Designing a minibinder for an RNA-binding S4 domain

How does a small protein hold on to a surface crowded with positive charge? This site, on an RNA-binding S4 domain-containing protein from Alphaproteobacteria, mixes arginine and lysine with aromatic rings, prolines and exposed backbone. Charged groups pay a price for leaving water, so a binder must offer them partners while also fitting the greasy patches between them.

Target sequence: MTPPHPADAEPAHSGQERIRIDQWLWFARFYKSRSLAGRFCAATAIAINGSPVAKPNQSLRVGDIVVLPQGPWQRTVRVLALGTRRGPASEARQLYEEAASPVRRQDGPQWEPLLDDHS

Starting binder, 87 residues: QRLEELFERLAEILGPYQYNYNFDPKEGIWVDIFMEGMSPEQLEKVKAVFEKIAKLYPNLILTDADDNPITASQMVEILEAELKKLQ

Folding the sequences together gives this model.
Amino acid sequence: MTPPHPADAEPAHSGQERIRIDQWLWFARFYKSRSLAGRFCAATAIAINGSPVAKPNQSLRVGDIVVLPQGPWQRTVRVLALGTRRGPASEARQLYEEAASPVRRQDGPQWEPLLDDHS
Amino acid sequence: QRLEELFERLAEILGPYQYNYNFDPKEGIWVDIFMEGMSPEQLEKVKAVFEKIAKLYPNLILTDADDNPITASQMVEILEAELKKLQ
Repeated sequence: MTPPHPADAEPAHSGQERIRIDQWLWFARFYKSRSLAGRFCAATAIAINGSPVAKPNQSLRVGDIVVLPQGPWQRTVRVLALGTRRGPASEARQLYEEAASPVRRQDGPQWEPLLDDHS
Repeated sequence: QRLEELFERLAEILGPYQYNYNFDPKEGIWVDIFMEGMSPEQLEKVKAVFEKIAKLYPNLILTDADDNPITASQMVEILEAELKKLQ
């Protein structure tokens, strides 16, 4: 494992642990890679506690509410744990619980951040 | 795209709790299907979608939930095995 990047670690608020939103989304198996999760964050497709995320490194804490696109769905989940790795699906499901019923997305292009690549 | 519509069909069959997928032009298509608790009817519908994918895109390599490469035909084989367990 590469050494940690202290500049990427933000100071703890109130002593509570935190994780980057892009890393957590990857650990929780919402997205295949951190790069993909980061692209959804940069596209402002993710929200934490009602506020759209602008940066993939934005902090996330246990108890936060995350709204995210998953396929044709918009999901609203509560963070139960930060995780330590991208483990198997059963471990990933323990990181969150549903905080609201999923809704079908209407105009949120789940693939628009994916279309900026060069062939 | 027609391929992406087939993966969206899976979302209609399974809902958001048993199925996720990501489409990435660079990293390809990742599919996560949680088969525990599926009815035989759901399994047959999912198998039918993968059979269509296998016919239309026989050389397509997907990435499965454990990050391993898999073809649609191999996914059909897995789904057939799951259906036999419920017989």

All structures and mutation effects here are computed by a model, not measured. Each variant is compared with the baseline, the best design so far, and mutations are always in the binder.

At the start, the binder's first helix lies against target Pro72 and Trp111, the following loop and strand hydrogen-bond to target Gln70, and its second and third strands meet target Lys32.

Problem: How does Ile29→Thr stack up against the baseline?

Solution: It falls behind in predicted binding. Neither side chain keeps contact with the target. Binder Asp32 gains a salt bridge to target Arg29, while binder Thr63 leaves target Lys32. A smaller, polar residue may support the second strand less well.

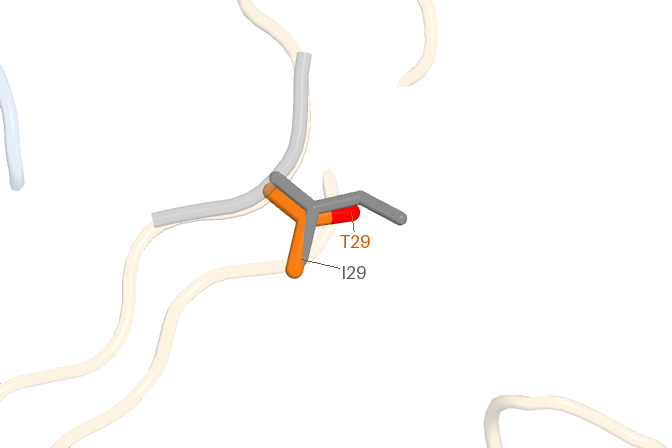
Ile29→Thr, with no target residue near enough to draw; close-ups show old side chains in gray, new ones in orange and target residues in blue. Here and below, any dashes link polar atoms that lie close in one sampled model; a bond that most other predictions lack is treated as absent in the text.

Problem: Suppose Asn22→Gln were introduced. What would happen to binding?

Solution: Probably little, and the baseline stays. Both amides reach from the first strand to hydrogen-bond with the backbone of target Phe30 and Lys32, resting against Tyr31 and Leu36. The extra methylene seems tolerated.

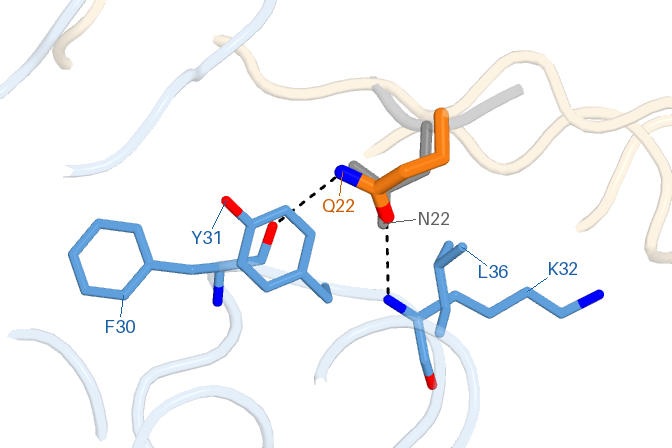
Asn22→Gln with target Phe30, Tyr31, Lys32 and Leu36.

Problem: Should I prioritize Glu8→Leu, Tyr17→Met and Asp67→Leu together?

Solution: Yes, predicted binding rises, and all three enter the baseline. In the first helix, Glu8 only grazed target Trp111, whereas Leu8 meets target Pro72, a suitably nonpolar partner. Met17, in the loop, keeps tyrosine's contact with target Glu98, loses Pro102 and adds a backbone hydrogen bond to Arg93. Leu67, on the fourth strand, gives up a salt bridge to target Arg86. No single mutation can take the credit.

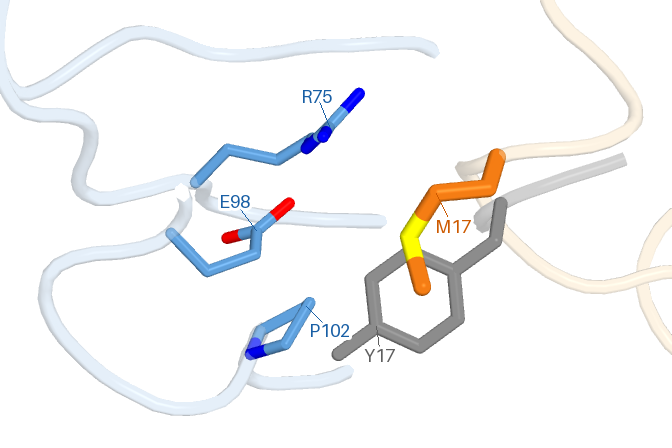
Tyr17→Met with target Arg75, Glu98 and Pro102.

Problem: What happens when the binder carries Thr63→Asn?

Solution: Predicted binding deteriorates sharply. Thr63, on the third strand, both hydrogen-bonds to target Lys32 and nestles against it, while asparagine scarcely reaches it. Binder Phe34 also loses target Arg93. Threonine's branched shape, well suited to strands, may hold its hydroxyl in place.

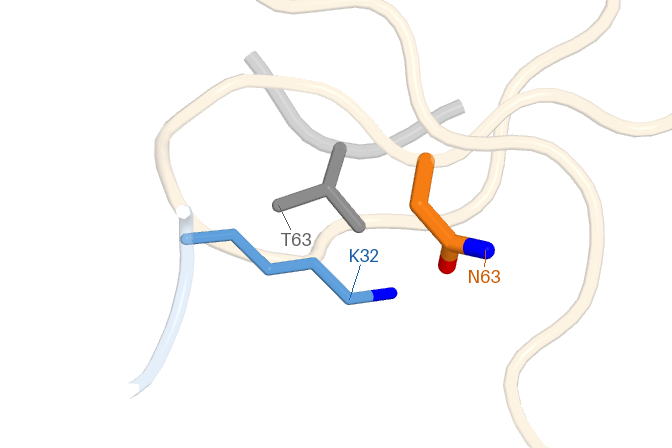
Thr63→Asn with target Lys32.

Problem: Following Leu14→Phe, how does the binder compare with the baseline?

Solution: It is predicted to bind far worse. Leu14, in the first helix, just brushes target Trp73, and phenylalanine makes no lasting contact. The binder repositions, losing backbone hydrogen bonds from Pro16 and Tyr19 to target Gln70 and from Met17 to target Arg93. The ring may be too bulky here.

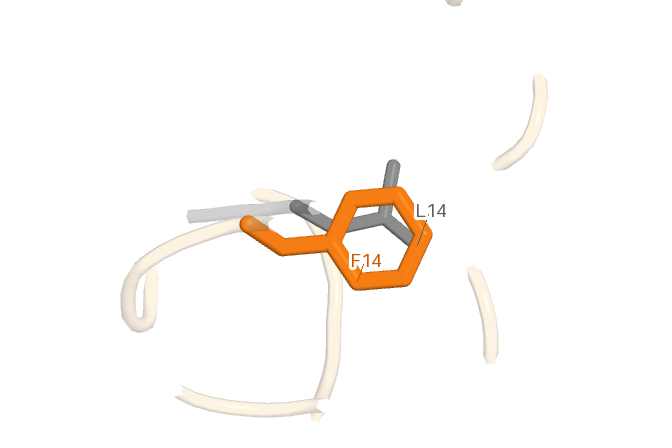
Leu14→Phe, with no target residue near enough to draw.

Problem: Does Leu14→Ser improve recognition of the target?

Solution: No, predicted recognition worsens greatly. Serine also misses the target, and the binder moves, drawing its helix against target Trp111 while Ala11 leaves target Pro72 and Pro16 loses its bond to target Gln70. With both larger and smaller replacements faring poorly, leucine probably sets the packing of helix and loop.

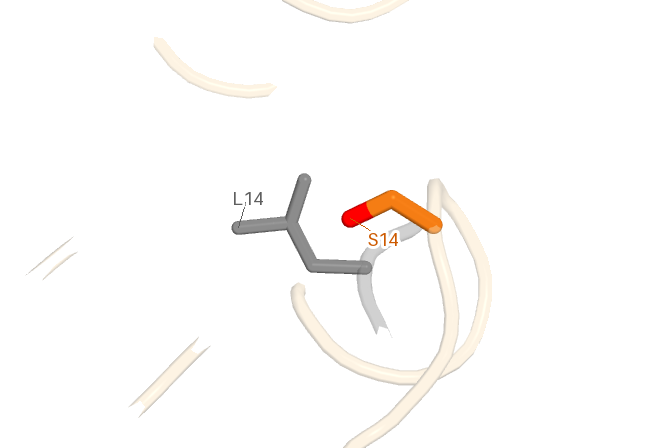
Leu14→Ser, with the old binder overlaid on the new pose and no target residue near enough to draw.

Problem: Where does Asp32→Tyr stand against the baseline?

Solution: Far behind in predicted binding. Asp32, on the second strand, forms a salt bridge with target Arg29. Tyrosine removes that charge and adds bulk, either of which could matter, but the model finds no reliable arrangement to inspect.

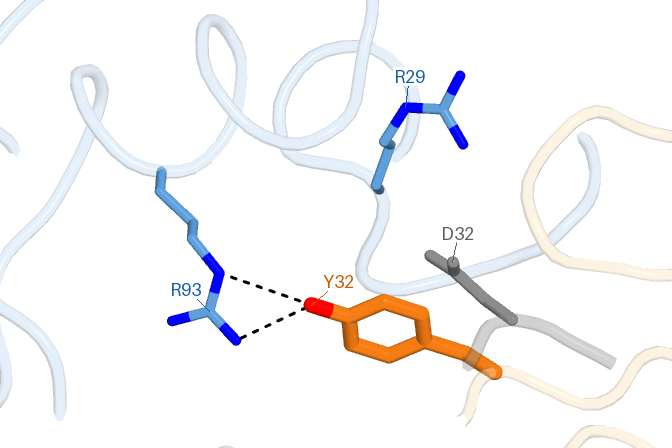
Asp32→Tyr with target Arg29 and Arg93.

Problem: Suppose Leu67→Gln were introduced. How would binding respond?

Solution: It would probably weaken greatly. Leucine only skims target Lys32 and Arg86, and glutamine holds neither. Binder Thr63 also loses its packing against target Lys32, so leucine may help indirectly by steadying the neighboring strand.

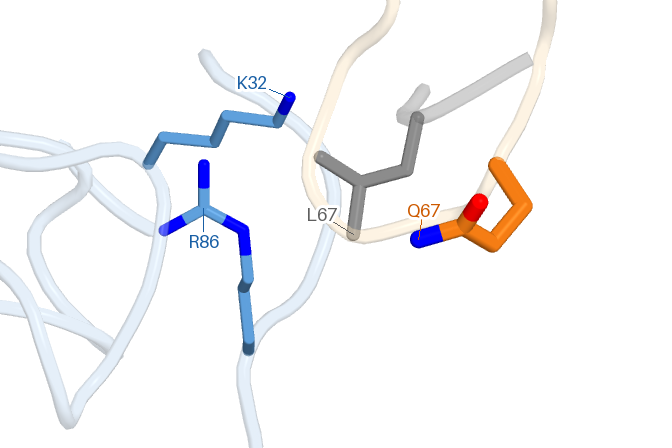
Leu67→Gln with target Lys32 and Arg86.

Problem: Is Asp24→Thr worth prioritizing?

Solution: No, predicted binding falls. Asp24, on the first strand, lies against target Leu36 and forms a salt bridge with Arg39. Neutral threonine trades both for contact with target Leu115, apparently a poor exchange.

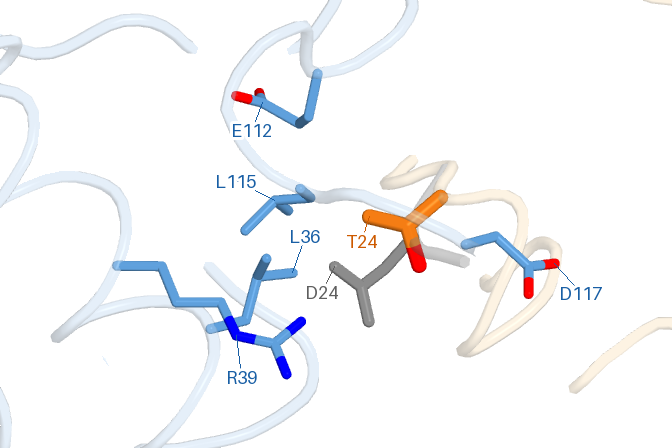
Asp24→Thr with target Leu36, Arg39, Glu112, Leu115 and Asp117.

Problem: What happens with Ile29→Thr, Ile33→Val and Ala65→Glu combined?

Solution: Predicted binding deteriorates severely, and the complex cannot be modelled with confidence. Neither second-strand isoleucine had steady target contact, while Ala65, in a loop, hydrogen-bonded to target Arg29 through its backbone. Trimming both isoleucines may loosen the fold, though the effects cannot be separated.

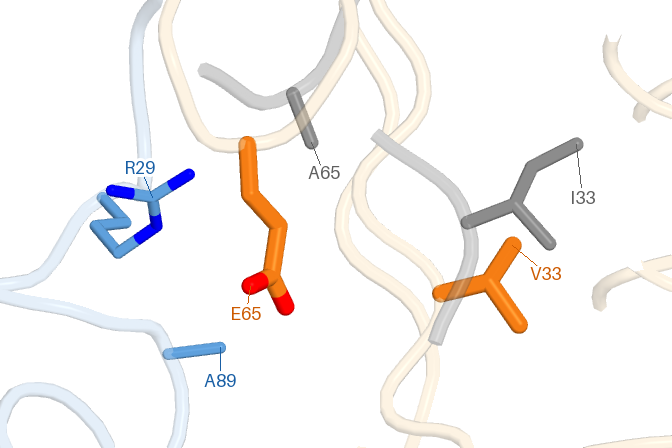
Ala65→Glu and Ile33→Val with target Arg29 and Ala89.

Problem: Following Leu14→Ala, Asn22→His and Leu67→Asp, how does the binder compare?

Solution: It is predicted to bind worse. His22 stays against target Tyr31 and Leu36, but its hydrogen bond goes to the backbone of target Phe30 instead of Lys32. Ala14 and Asp67 make no steady contact, and binder Thr63 loses its hydrogen bond to target Lys32. Losing the leucines may contribute, but histidine's role remains unresolved.

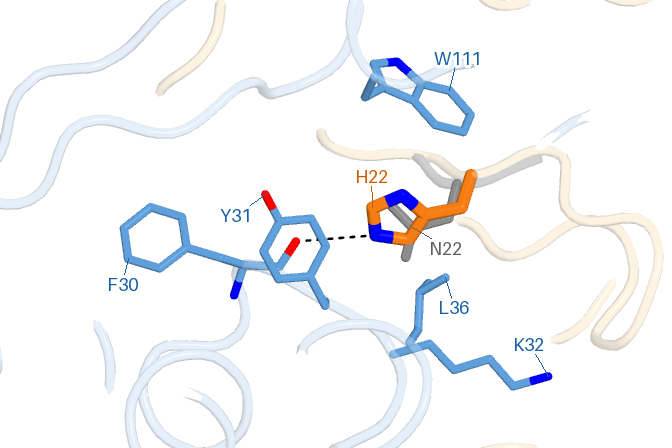
Asn22→His with target Phe30, Tyr31, Lys32, Leu36 and Trp111.

Problem: Do Ala11→Asp, Pro16→Glu and Trp30→Asp improve recognition?

Solution: No, predicted recognition is much poorer, with no dependable placement of the binder. Ala11 sat against target Pro72 and Trp73, Pro16 against target Trp73, Arg75 and Pro102, and Trp30 against target Tyr31 and Lys32. Acids probably replace such packing poorly, even on a basic target.

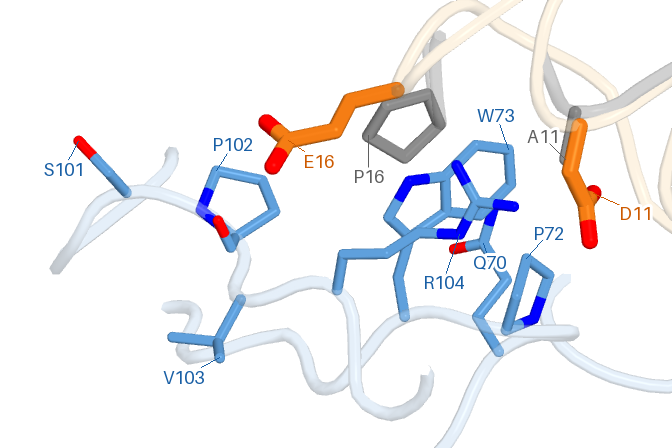
Pro16→Glu and Ala11→Asp, overlaid on the earlier design's pose, with target residues including Gln70, Pro72, Trp73 and Pro102.

Problem: How does the variant with Met17→Gln, Thr63→Asn and Leu67→Asp stack up?

Solution: It trails the baseline in predicted binding. Gln17 hydrogen-bonds to target Glu98 but lacks methionine's backbone bond to target Arg93, and neither Asn63 nor Asp67 holds the target. The drop is milder than with Thr63→Asn alone, a hint that these effects do not simply add.

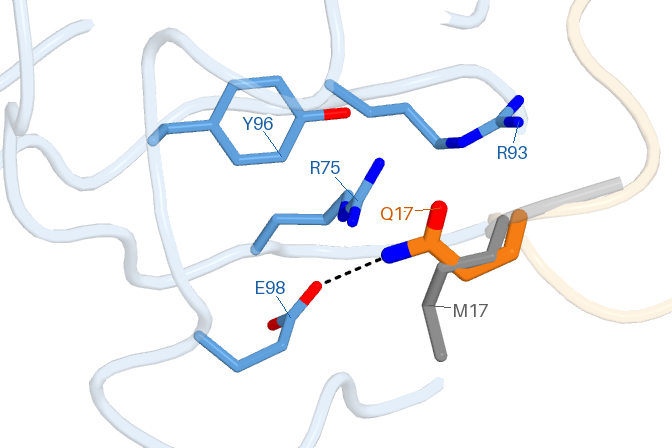
Met17→Gln with target Arg75, Arg93, Tyr96 and Glu98.

Problem: Suppose Tyr19→Phe were introduced. What would binding do?

Solution: It would likely improve greatly, and this variant becomes the baseline. Tyr19, on the first strand, touched target Trp73 and made a backbone hydrogen bond to Gln70. Phe19 does neither. Binder Pro16 also releases target Gln70, which now bonds to the backbone of binder Tyr21. Removing the hydroxyl may let the strand settle differently, though the contacts alone do not explain so large a gain.

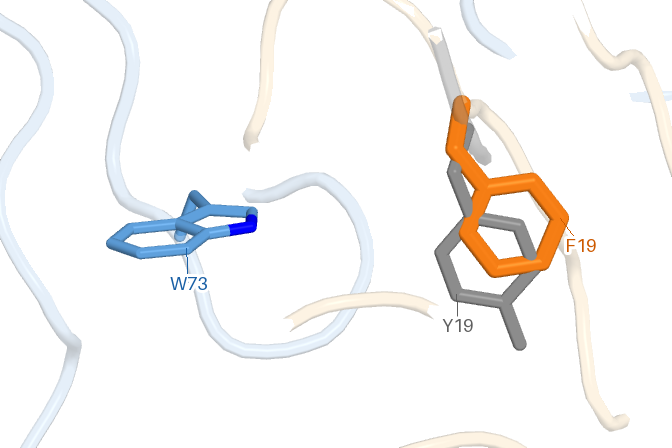
Tyr19→Phe with target Trp73.

Problem: Should I prioritize Phe34→Val, Pro40→Ile and Ala65→Glu?

Solution: No, binding is expected to fall. The loop residue Phe34 covered target Ala89 and Arg93, while the shorter valine only grazes Arg93. Position 40, in the second helix, stays off the target. Glu65 makes a backbone hydrogen bond to target Arg29, but target Gln70 switches from binder Tyr21 back to Pro16 and Phe19. The blame cannot be apportioned.

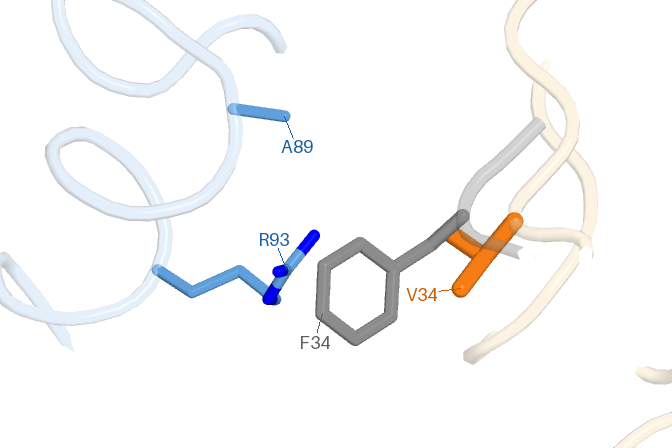
Phe34→Val with target Ala89 and Arg93.

Problem: What happens when the binder carries only Ala65→Glu?

Solution: Binding probably deteriorates. Like alanine in this baseline, glutamate merely brushes target Arg29 and Arg86, forming no salt bridge. Binder Tyr21 again loses target Gln70. The added charge seems to find no useful partner.

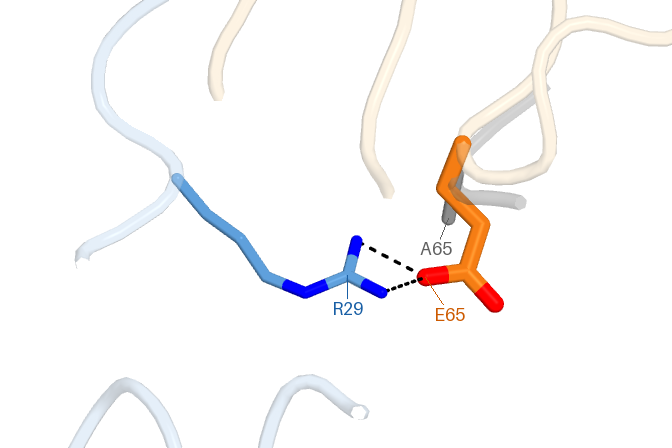
Ala65→Glu with target Arg29.

Problem: Following Glu5→Ala, Ile33→Val and Ala65→Glu, how does the binder compare?

Solution: It is predicted to bind much worse. Positions 5, in the first helix, and 33 stay clear of the target. Glu65 rests against target Arg29 with a backbone hydrogen bond, but binder Met17 loses target Glu98 and Pro102, and binder Tyr21 loses target Gln70. The drop exceeds that of Ala65→Glu alone, suggesting an indirect cost from one or both companions.

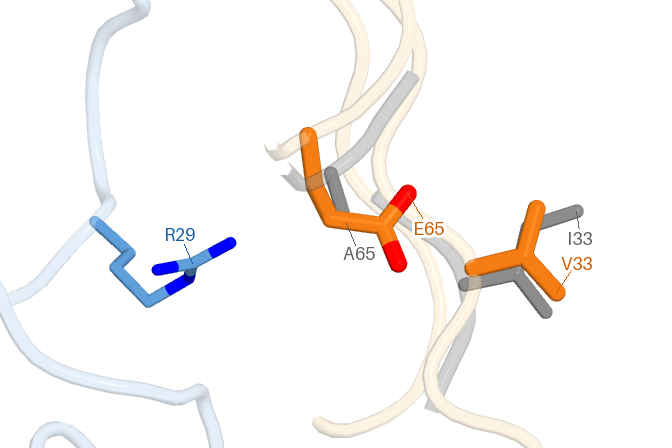
Ala65→Glu and Ile33→Val with target Arg29.

Problem: Do Gln18→Asn, Thr63→Asn and Ala65→Glu improve recognition?

Solution: No, predicted recognition declines steeply, and the binder sits differently. Loop position 18 has no steady contact either way, and Glu65 bonds to target Arg29 through its backbone. Asn63 touches target Lys32 but lacks threonine's hydrogen bond, as in the other asparagine variants, which plausibly contributes.

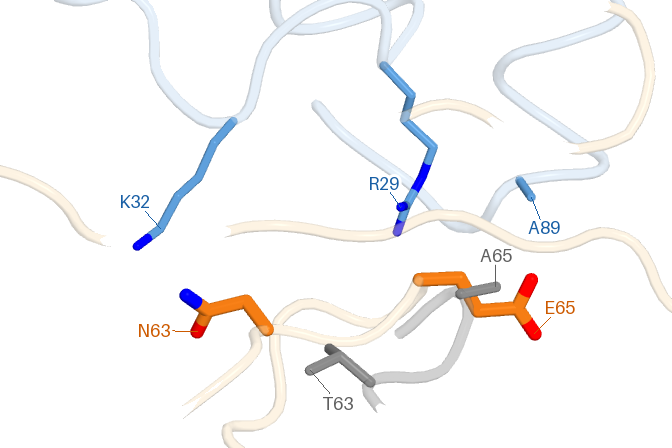
Ala65→Glu and Thr63→Asn with target Arg29, Lys32 and Ala89.

Problem: How does Glu27→Asn stack up against the baseline?

Solution: It lands far behind in predicted binding. Glu27, on the second strand, forms a salt bridge with target Arg39, a hydrogen bond to Ser33 and a backbone hydrogen bond to Lys32. Asparagine merely leans on target Lys32, probably because it lacks both the reach and the charge.

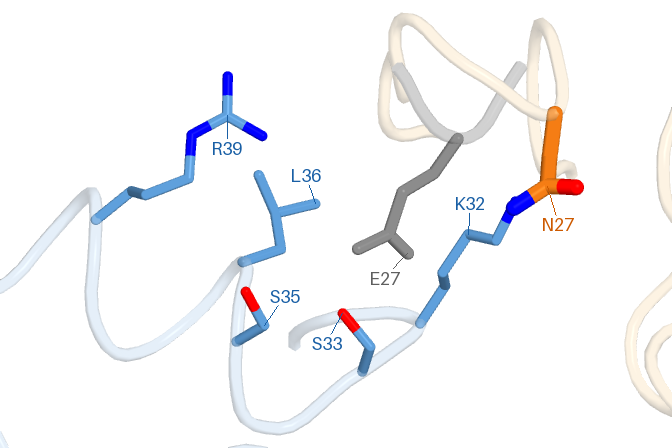
Glu27→Asn with target Lys32, Ser33, Ser35, Leu36 and Arg39.

The best design overall carries Glu8→Leu, Tyr17→Met, Tyr19→Phe and Asp67→Leu. Its interface is confidently modelled, and it is predicted to bind far better than the start.

Final binder: QRLEELFLRLAEILGPMQFNYNFDPKEGIWVDIFMEGMSPEQLEKVKAVFEKIAKLYPNLILTDADLNPITASQMVEILEAELKKLQ

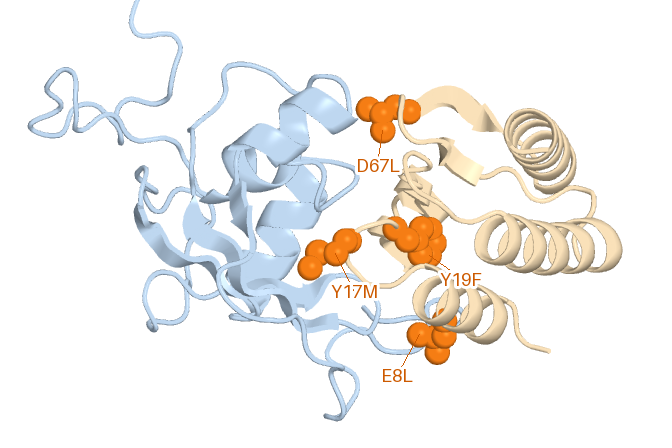
The final complex, with the target in pale blue, the binder in pale orange and side chains that differ from the start as orange spheres.

So what does this target want? The predictions favor acids with specific partners: binder Asp24 and Glu27 for target Arg39, and binder Asp32 for target Arg29. They favor Thr63 beside target Lys32, and an amide at binder position 22, asparagine or glutamine, for the nearby target backbone.

Around those polar anchors, the favored design puts nonpolar side chains: Leu8 and Ala11 on target Pro72, Pro16 on target Trp73, Met17 by target Glu98 and Pro102, Trp30 on target Tyr31 and Lys32, and Phe34 on target Ala89 and Arg93. These were changed only in groups, so their individual worth is less certain. Phenylalanine is strongly favored over tyrosine at position 19, with the backbone of binder Tyr21 bonding to target Gln70.

The predictions discourage neutralizing the paired acids, putting glutamate at position 65, swapping nonpolar contacts for charges, and replacing Leu14, Ile29 or Leu67, which seem to support the interface while making little or no contact themselves.